The binder covers a patch of strands, loops and part of a helix on [ribosomal protein bS18]-alanine N-acetyltransferase from Lachnospiraceae. On this surface, acidic side chains lie among aromatic rings and small alanines.

Target sequence: MEEIRILEMTEEHVPQVAAIEAEVFTCPWSPKGFLDTLYQDNVRFFVAVKEISGETLVAGYCGIYMAADEGEITNVAVKPGFRRGHMGDALLETVISHCECNGISQIFLEVRVSNEAAIRLYKKHGFATVGIRKNFYEKPAEDAYIMCRKNCP

The starting design is a minibinder of 88 residues: MSSLKEQIKELLKEIKELIDKIKNEEAKKKFEEIAKEILKLEDKEKMKAIKKLFKLLRKQFKPEGDYRDEYMKIREMIYKIYKEIKKQ

Modelled complex:
């Protein structure tokens, strides 16, 4: 009954996704922003869900934007209470599989240089550091690694 | 039906509107250099030039910043142009 499933984001998930976004990030997207992605072919969000007492709980999400043959991962966001369940791995595997099915040759992301846990997660899934953007992040100011995964044809 | 040329012109307009909001004259100059030549390039080279313009934007604006909606629109336009070039 507490199995985690990865689903494509639907309209019903958006309130919980937006709540996680607001909890985790300093400049959170609004619910409208997430809703708008449902009508764009070049973007997909995936949610990690659990069924608890007949209710669907969104425990995490990950988005992918596609431009030309390249993908851009926004973030892998997991509610603090669910970070020990390999949820980030499952979300990332799903996004990578989606990219491969859609002819995406490379996937890029930015990550704070101090975020050792996220960097380990990305490296585990085939991402490698390919650059640094100085002072890319704010609140606090911090450099970003640019990481890239090259997908097989 | 918009032609590939018209779609690229519209993309350039959207990128220019965003680039013009920054105080970085070097970036504006680089945009103009690429935009001047892009319509004369072969389709494969047009796509490379479009990717360069998009990377120029990424240096100036964060994906999750004040211009998130403009970024999404530009990404979608690039996606559609790419799909059309690949069909040909």
């Amino acid at each position: 009954m507490e199995e985690i499933r990865i689903l494509e984001m639907t309209e019903e998930h958006v309130p919980q996704v937006a709540a996680i976004e607001a909890e985790v990030f300093t400049c959170p997207w609004s619910p409208k922003g997430f809703l708008d992605t449902l009508y764009q072919d070049n973007v997909r969000f995936f949610v990690a869900v659990k069924e608890i007492s007949g209710e669907t709980l969104v425990a995490g999400y990950c988005g992918i934007y596609m431009a030309a043959d390249e993908g851009e991962i926004t973030n892998v966001a997991v509610k603090p209470g669910f970070r020990r369940g390999h949820m980030g791995d499952a979300l990332l595997e799903t996004v990578i599989s989606h990219c491969e099915c859609n002819g995406i040759s490379q996937i890029f992301l930015e990550v704070r240089v101090s975020n050792e846990a996220a960097i380990r997660l990305y490296k585990k899934h085939g991402f490698a550091t390919v650059g640094i953007r100085k002072n890319f992040y704010e609140k606090p100011a911090e450099d970003a690694y640019i990481m890239c995964r090259k997908n097989c044809p | 039906m918009s032609s590939l040329k018209e779609q690229i012109k519209e993309l350039l307009k959207e990128i220019k509107e965003l680039i013009d909001k920054i105080k970085n004259e070097e970036a504006k100059k680089k945009f103009e250099e690429i935009a001047k030549e892009i319509l004369k390039l072969e389709d494969k080279e047009k796509m490379k030039a479009i990717k360069k313009l998009f990377k120029l934007l990424r240096k100036q604006f964060k994906p999750e910043g004040d211009y998130r909606d403009e970024y999404m629109k530009i990404r979608e336009m690039i996606y559609k142009i790419y799909k059309e070039i690949k069909k040909q």

The binder meets the target through its third helix, its fourth helix and the loop between them. All structures and effects on binding described here are computed predictions, not laboratory measurements.

## Variant 1: Lys59Glu and Glu64Arg

Combining Lys59Glu and Glu64Arg leaves predicted affinity about level with the starting design. Binder position 59, in the third helix, only grazes target Arg133 with either side chain. In the loop, Glu64 makes little contact, whereas Arg64 forms a salt bridge with target Glu21 and rests against Phe25. Binder Met72, however, loses contact with target Trp29. These effects may cancel, and the starting design is retained.

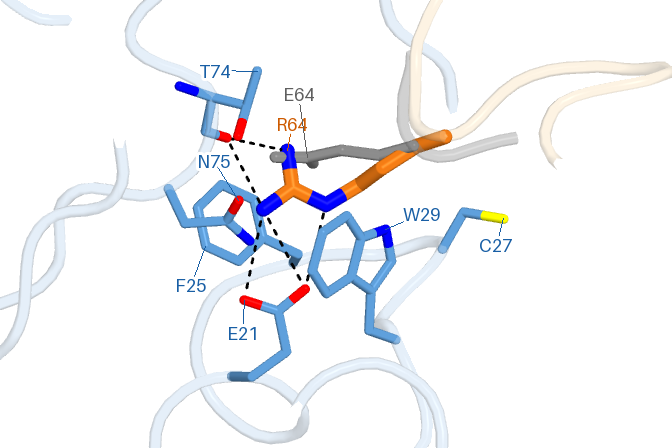
Glu64Arg near target Glu21 and Phe25, with the old side chain in gray, the new one in orange and target residues in blue. These views use one predicted model apiece and draw its polar contacts as dashes; the text goes by what most predictions agree on, which may be fewer bonds.

## Variant 2: Phe54Thr and Lys62Ser

Phe54Thr with Lys62Ser gives a large predicted gain. In the third helix, Phe54 touches target Ala67, while the smaller Thr54 also meets Ala68 and Glu70. In the loop, Ser62 gives up the lysine's salt bridge to target Glu138 and its hydrogen bond to the Phe136 backbone, but stays against Phe136 and hydrogen-bonds to Glu110.

Smaller side chains may let the binder settle closer, although neither mutation can be credited separately. Both are carried forward.

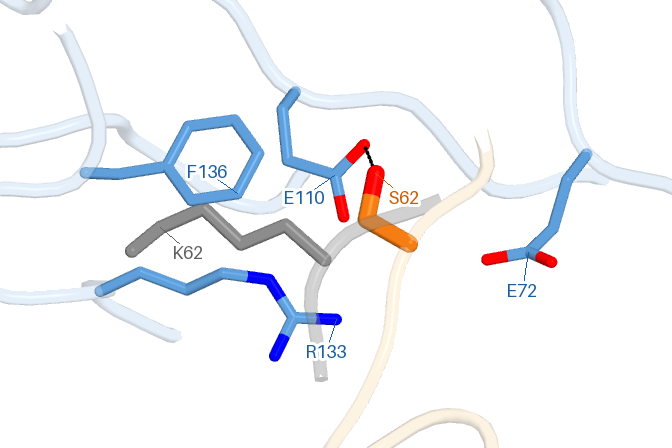
Lys62Ser near target Glu110 and Phe136, with the old binder laid onto the new pose.

## Variant 3: Arg58Tyr and Arg68Ile

The pair Arg58Tyr and Arg68Ile is strongly disfavored by the calculation. In the best design so far, Arg58 of the third helix lies against target Glu70, Glu72 and Phe108 and forms a salt bridge with Glu70, while Arg68 of the fourth helix touches target Trp29. The variant cannot be placed reliably on the target, so its contacts are unknown. Removing positive charge beside an acidic surface is one possible cause.

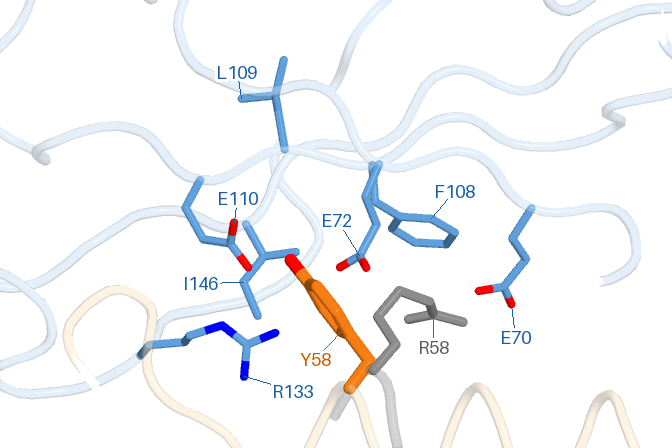
Arg58Tyr near target Glu70, Glu72 and Phe108, with the variant laid onto the earlier design's pose.

## Variant 4: Glu64Arg

With Glu64Arg alone added to variant 2, predicted affinity increases. Here Glu64 hydrogen-bonds to the backbone of target Asn75 and touches Phe136, but sits near the like charge of Glu110. Arg64 instead pairs with target Glu21, contacts Phe25 and hydrogen-bonds to the Cys27 backbone.

Exchanging repulsion for attraction probably helps, and the mutation is kept. In variant 1, Lys59Glu or the different surroundings may have masked this benefit.

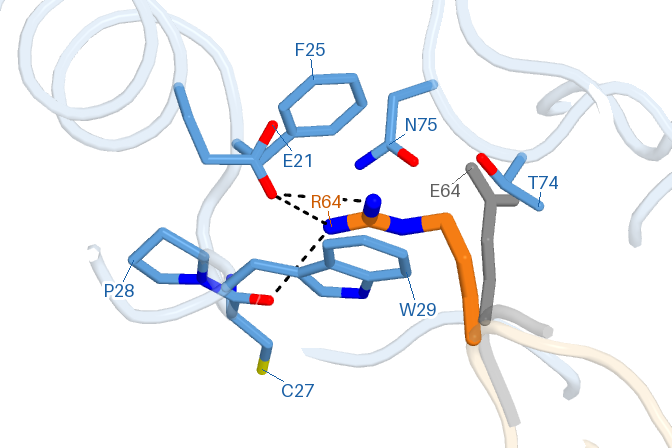
Glu64Arg among target Glu21, Phe25, Cys27 and Asn75.

## Variant 5: Pro63Tyr and Met72Lys

The calculation favors Pro63Tyr together with Met72Lys. In the binder's loop, Pro63 touches target Glu72 and Thr74, whereas Tyr63 lies against Tyr65 and Glu72. In the fourth helix, Lys72 keeps the methionine's contact with target Trp29 but not with Tyr65. Binder Arg64 now reaches target Phe136, and binder Arg75 gains a salt bridge to target Glu70.

Aromatic packing and added positive charge may both contribute, but their effects are not separated. This becomes the best design so far.

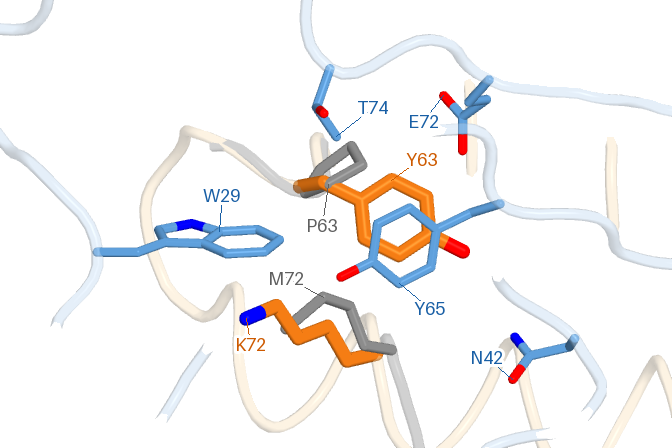
Pro63Tyr and Met72Lys with target Trp29, Tyr65, Glu72 and Thr74.

## Variant 6: Arg58Tyr

On its own, Arg58Tyr produces a large predicted loss. Tyrosine preserves contact with target Glu70 and Phe108 and the backbone hydrogen bond to Arg133, but loses the Glu70 salt bridge and the contact with Glu72. Binder Tyr71 also parts from target Glu72. A neutral ring seems a poor substitute for a flexible cation beside these carboxylates.

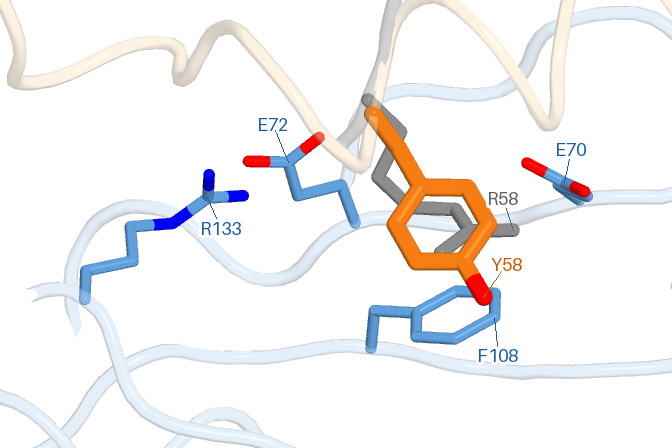
Arg58Tyr beside target Glu70, Glu72, Phe108 and Arg133.

## Variant 7: Tyr71Lys

Tyr71Lys, in the fourth helix, decreases predicted affinity. The tyrosine both rests against target Glu72 and hydrogen-bonds to it, and lysine replaces these interactions with a salt bridge. Elsewhere, binder Arg68 gains contacts, but binder Phe61, Arg64 and Ile78 lose some. The ring's packing may be worth more here than another charge pair.

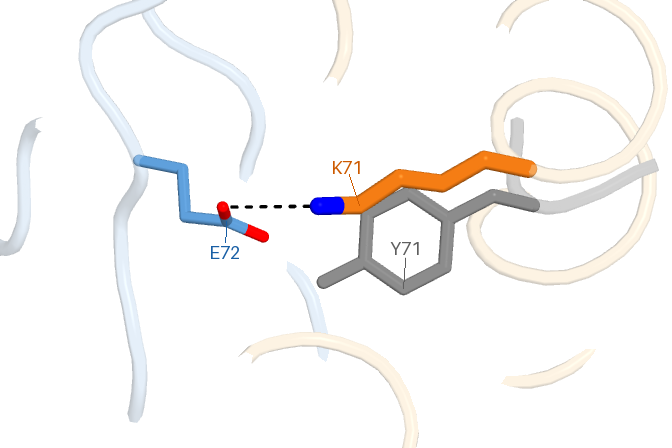
Tyr71Lys next to target Glu72.

## Variant 8: Arg58Val and Ile78Leu

When Arg58Val accompanies Ile78Leu, predicted affinity decreases sharply. Valine still touches target Phe108, but loses the arginine's contacts with Glu70 and Glu72. In the fourth helix, Ile78 fits against target Ala67 and Ala68, which Leu78 only brushes. Lost charge pairing and a looser fit could both matter, in unknown proportions.

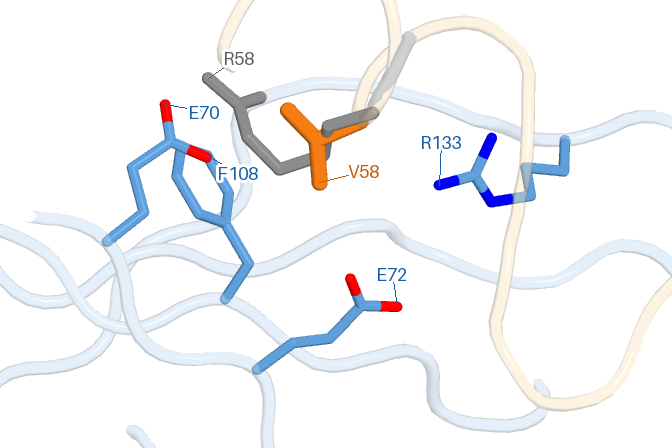
Arg58Val with target Glu70, Glu72 and Phe108.

## Variant 9: Glu76Ala

Glu76Ala is essentially neutral in the calculation. The glutamate, in the fourth helix, rests against target Asn42, which alanine scarcely reaches. That contact appears to contribute little, and variant 5 remains the best design so far.

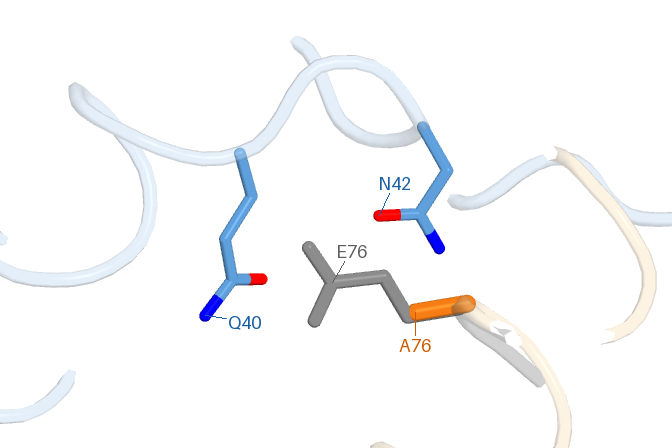
Glu76Ala near target Gln40 and Asn42.

## Variant 10: Arg75His and Met77Gln

Introducing Arg75His and Met77Gln into the fourth helix brings a predicted loss. Arg75 touches target Ala67 and forms salt bridges with Glu70 and Glu72. The shorter, mostly uncharged histidine contacts target Tyr65 and Ala67 but makes neither bridge. Binder position 77 has no stable target contact before or after, so the missing bridges are the likelier cause, though Met77Gln cannot be excluded.

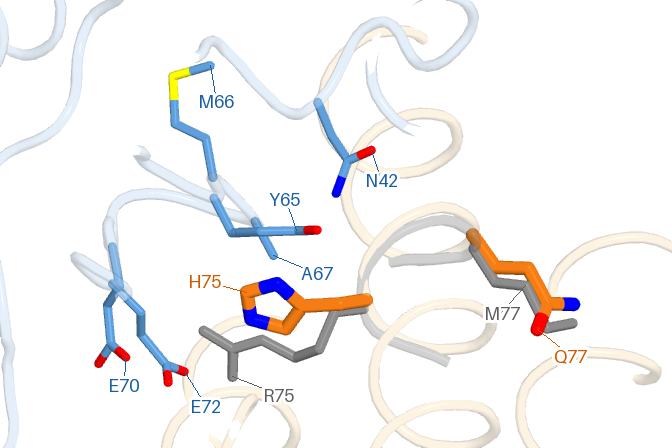
Arg75His and Met77Gln with target Tyr65, Ala67, Glu70 and Glu72.

## Variant 11: Tyr63Trp and Ile78Tyr

Tyr63Trp plus Ile78Tyr is heavily disfavored by the calculation. Trp63 keeps the contact with target Tyr65, adds Trp29 and Thr74, and hydrogen-bonds to Glu72. Tyr78 retains target Ala67 but loses Ala68. Meanwhile, binder Lys51 and Thr54 lose their packing on the target loop from Ala67 to Asp69. The larger rings may shift the binder, so that local additions cost contacts elsewhere.

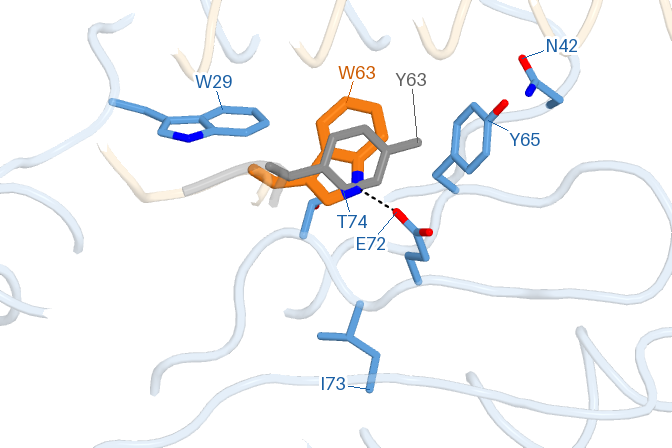
Tyr63Trp among target Trp29, Tyr65, Glu72 and Thr74.

## Variant 12: Arg58Tyr and Arg75Ala

For Arg58Tyr combined with Arg75Ala, the predicted loss is large. Tyr58 contacts target Glu72, Phe108 and Ile146 and hydrogen-bonds to Glu110, while Ala75 hardly reaches the target. The arginines' salt bridges to target Glu70 and Glu72 disappear, and the new contacts apparently cannot compensate. Because Arg58Tyr alone is already strongly disfavored, the cost of Arg75Ala is uncertain.

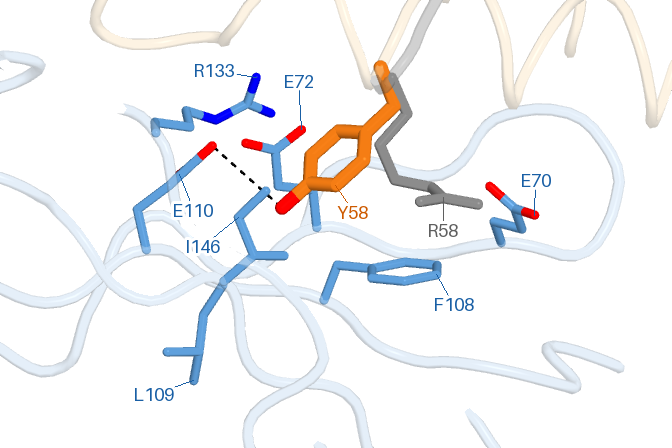
Arg58Tyr amid target Glu70, Glu72, Phe108, Glu110 and Ile146.

## Variant 13: Arg58Leu

Arg58Leu is disfavored by the calculation. Leucine maintains the packing against target Phe108 and the backbone hydrogen bond to Arg133, but engages neither Glu70 nor Glu72. As with tyrosine and valine, a neutral side chain seems to reproduce the nonpolar role of arginine while missing its electrostatic one.

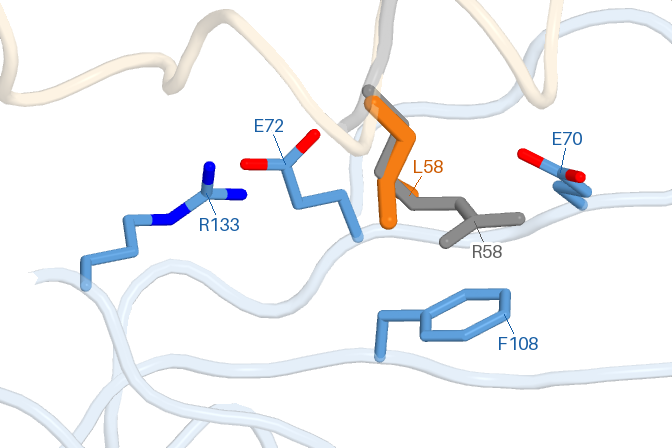
Arg58Leu near target Glu70, Glu72, Phe108 and Arg133.

## Variant 14: Glu76Asn

After Glu76Asn, predicted affinity is about unchanged. Asparagine lies against target Asn42, as glutamate does. Taken with the alanine variant, this suggests that binder position 76 needs neither a negative charge nor a long side chain. Glutamate is retained.

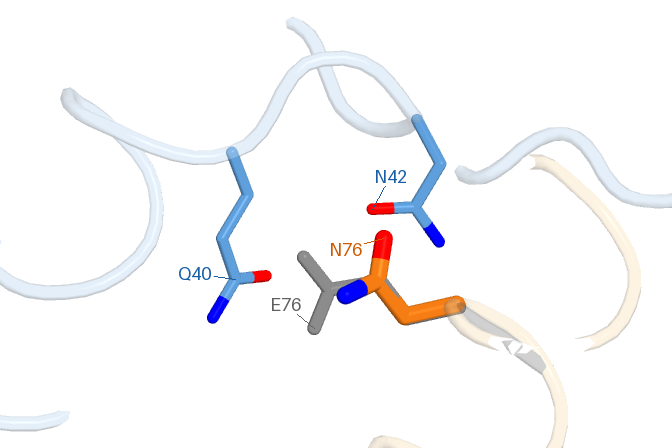
Glu76Asn beside target Gln40 and Asn42.

## Variant 15: Lys51Pro

Lys51Pro causes a steep decrease in predicted affinity. Lysine rests against target Asp69, whereas proline has no lasting target contact, and binder Thr54 and Arg58 both lose packing against target Glu70. Proline lacks the amide hydrogen used in helical hydrogen bonding, so it may distort the third helix as well as remove a contact.

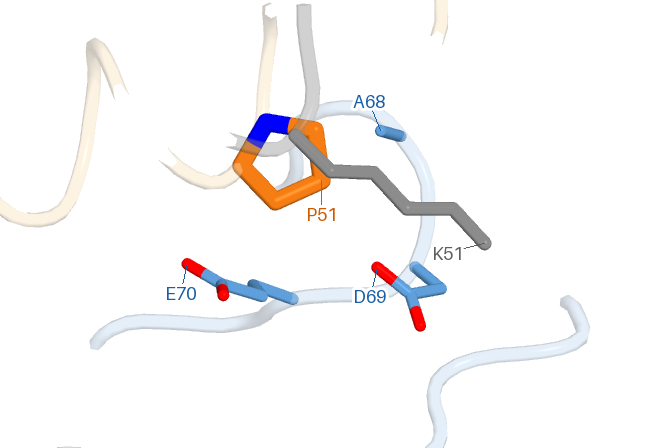
Lys51Pro near target Ala68, Asp69 and Glu70.

## What the target wants from a binder

The best design overall is variant 5, which carries Phe54Thr, Lys62Ser, Pro63Tyr, Glu64Arg and Met72Lys. It shows a large predicted gain over the start, and its interface is modelled with confidence.

Final sequence: MSSLKEQIKELLKEIKELIDKIKNEEAKKKFEEIAKEILKLEDKEKMKAIKKLTKLLRKQFSYRGDYRDEYKKIREMIYKIYKEIKKQ

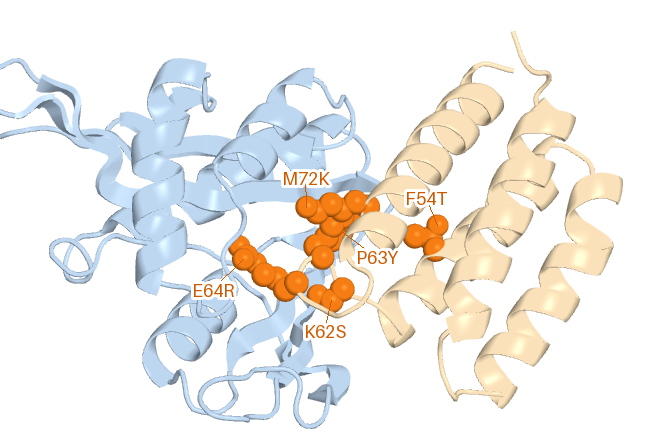
The final complex, with the target in pale blue, the binder in pale orange and side chains that differ from the start as orange spheres.

The predictions favor arginines that meet particular carboxylates: binder position 58 with target Glu70, position 64 with target Glu21 and, on less direct evidence, position 75 with target Glu70 and Glu72. Positive charge is not preferred everywhere, since tyrosine outperforms lysine at binder position 71. Small polar residues at binder positions 54 and 62 are favored as a pair, as are tyrosine at 63 and lysine at 72. Binder Lys51, Ile78, Tyr79 and Tyr82 complete the interface around target Met66 to Asp69, while binder position 76 tolerates change.

The calculations argue against neutral replacements for binder Arg58, proline at position 51, and enlarging positions 63 and 78 together. They tend to favor a new contact only when the existing salt bridges to target Glu70 and Glu72 and the close fit against target Ala67 and Ala68 survive.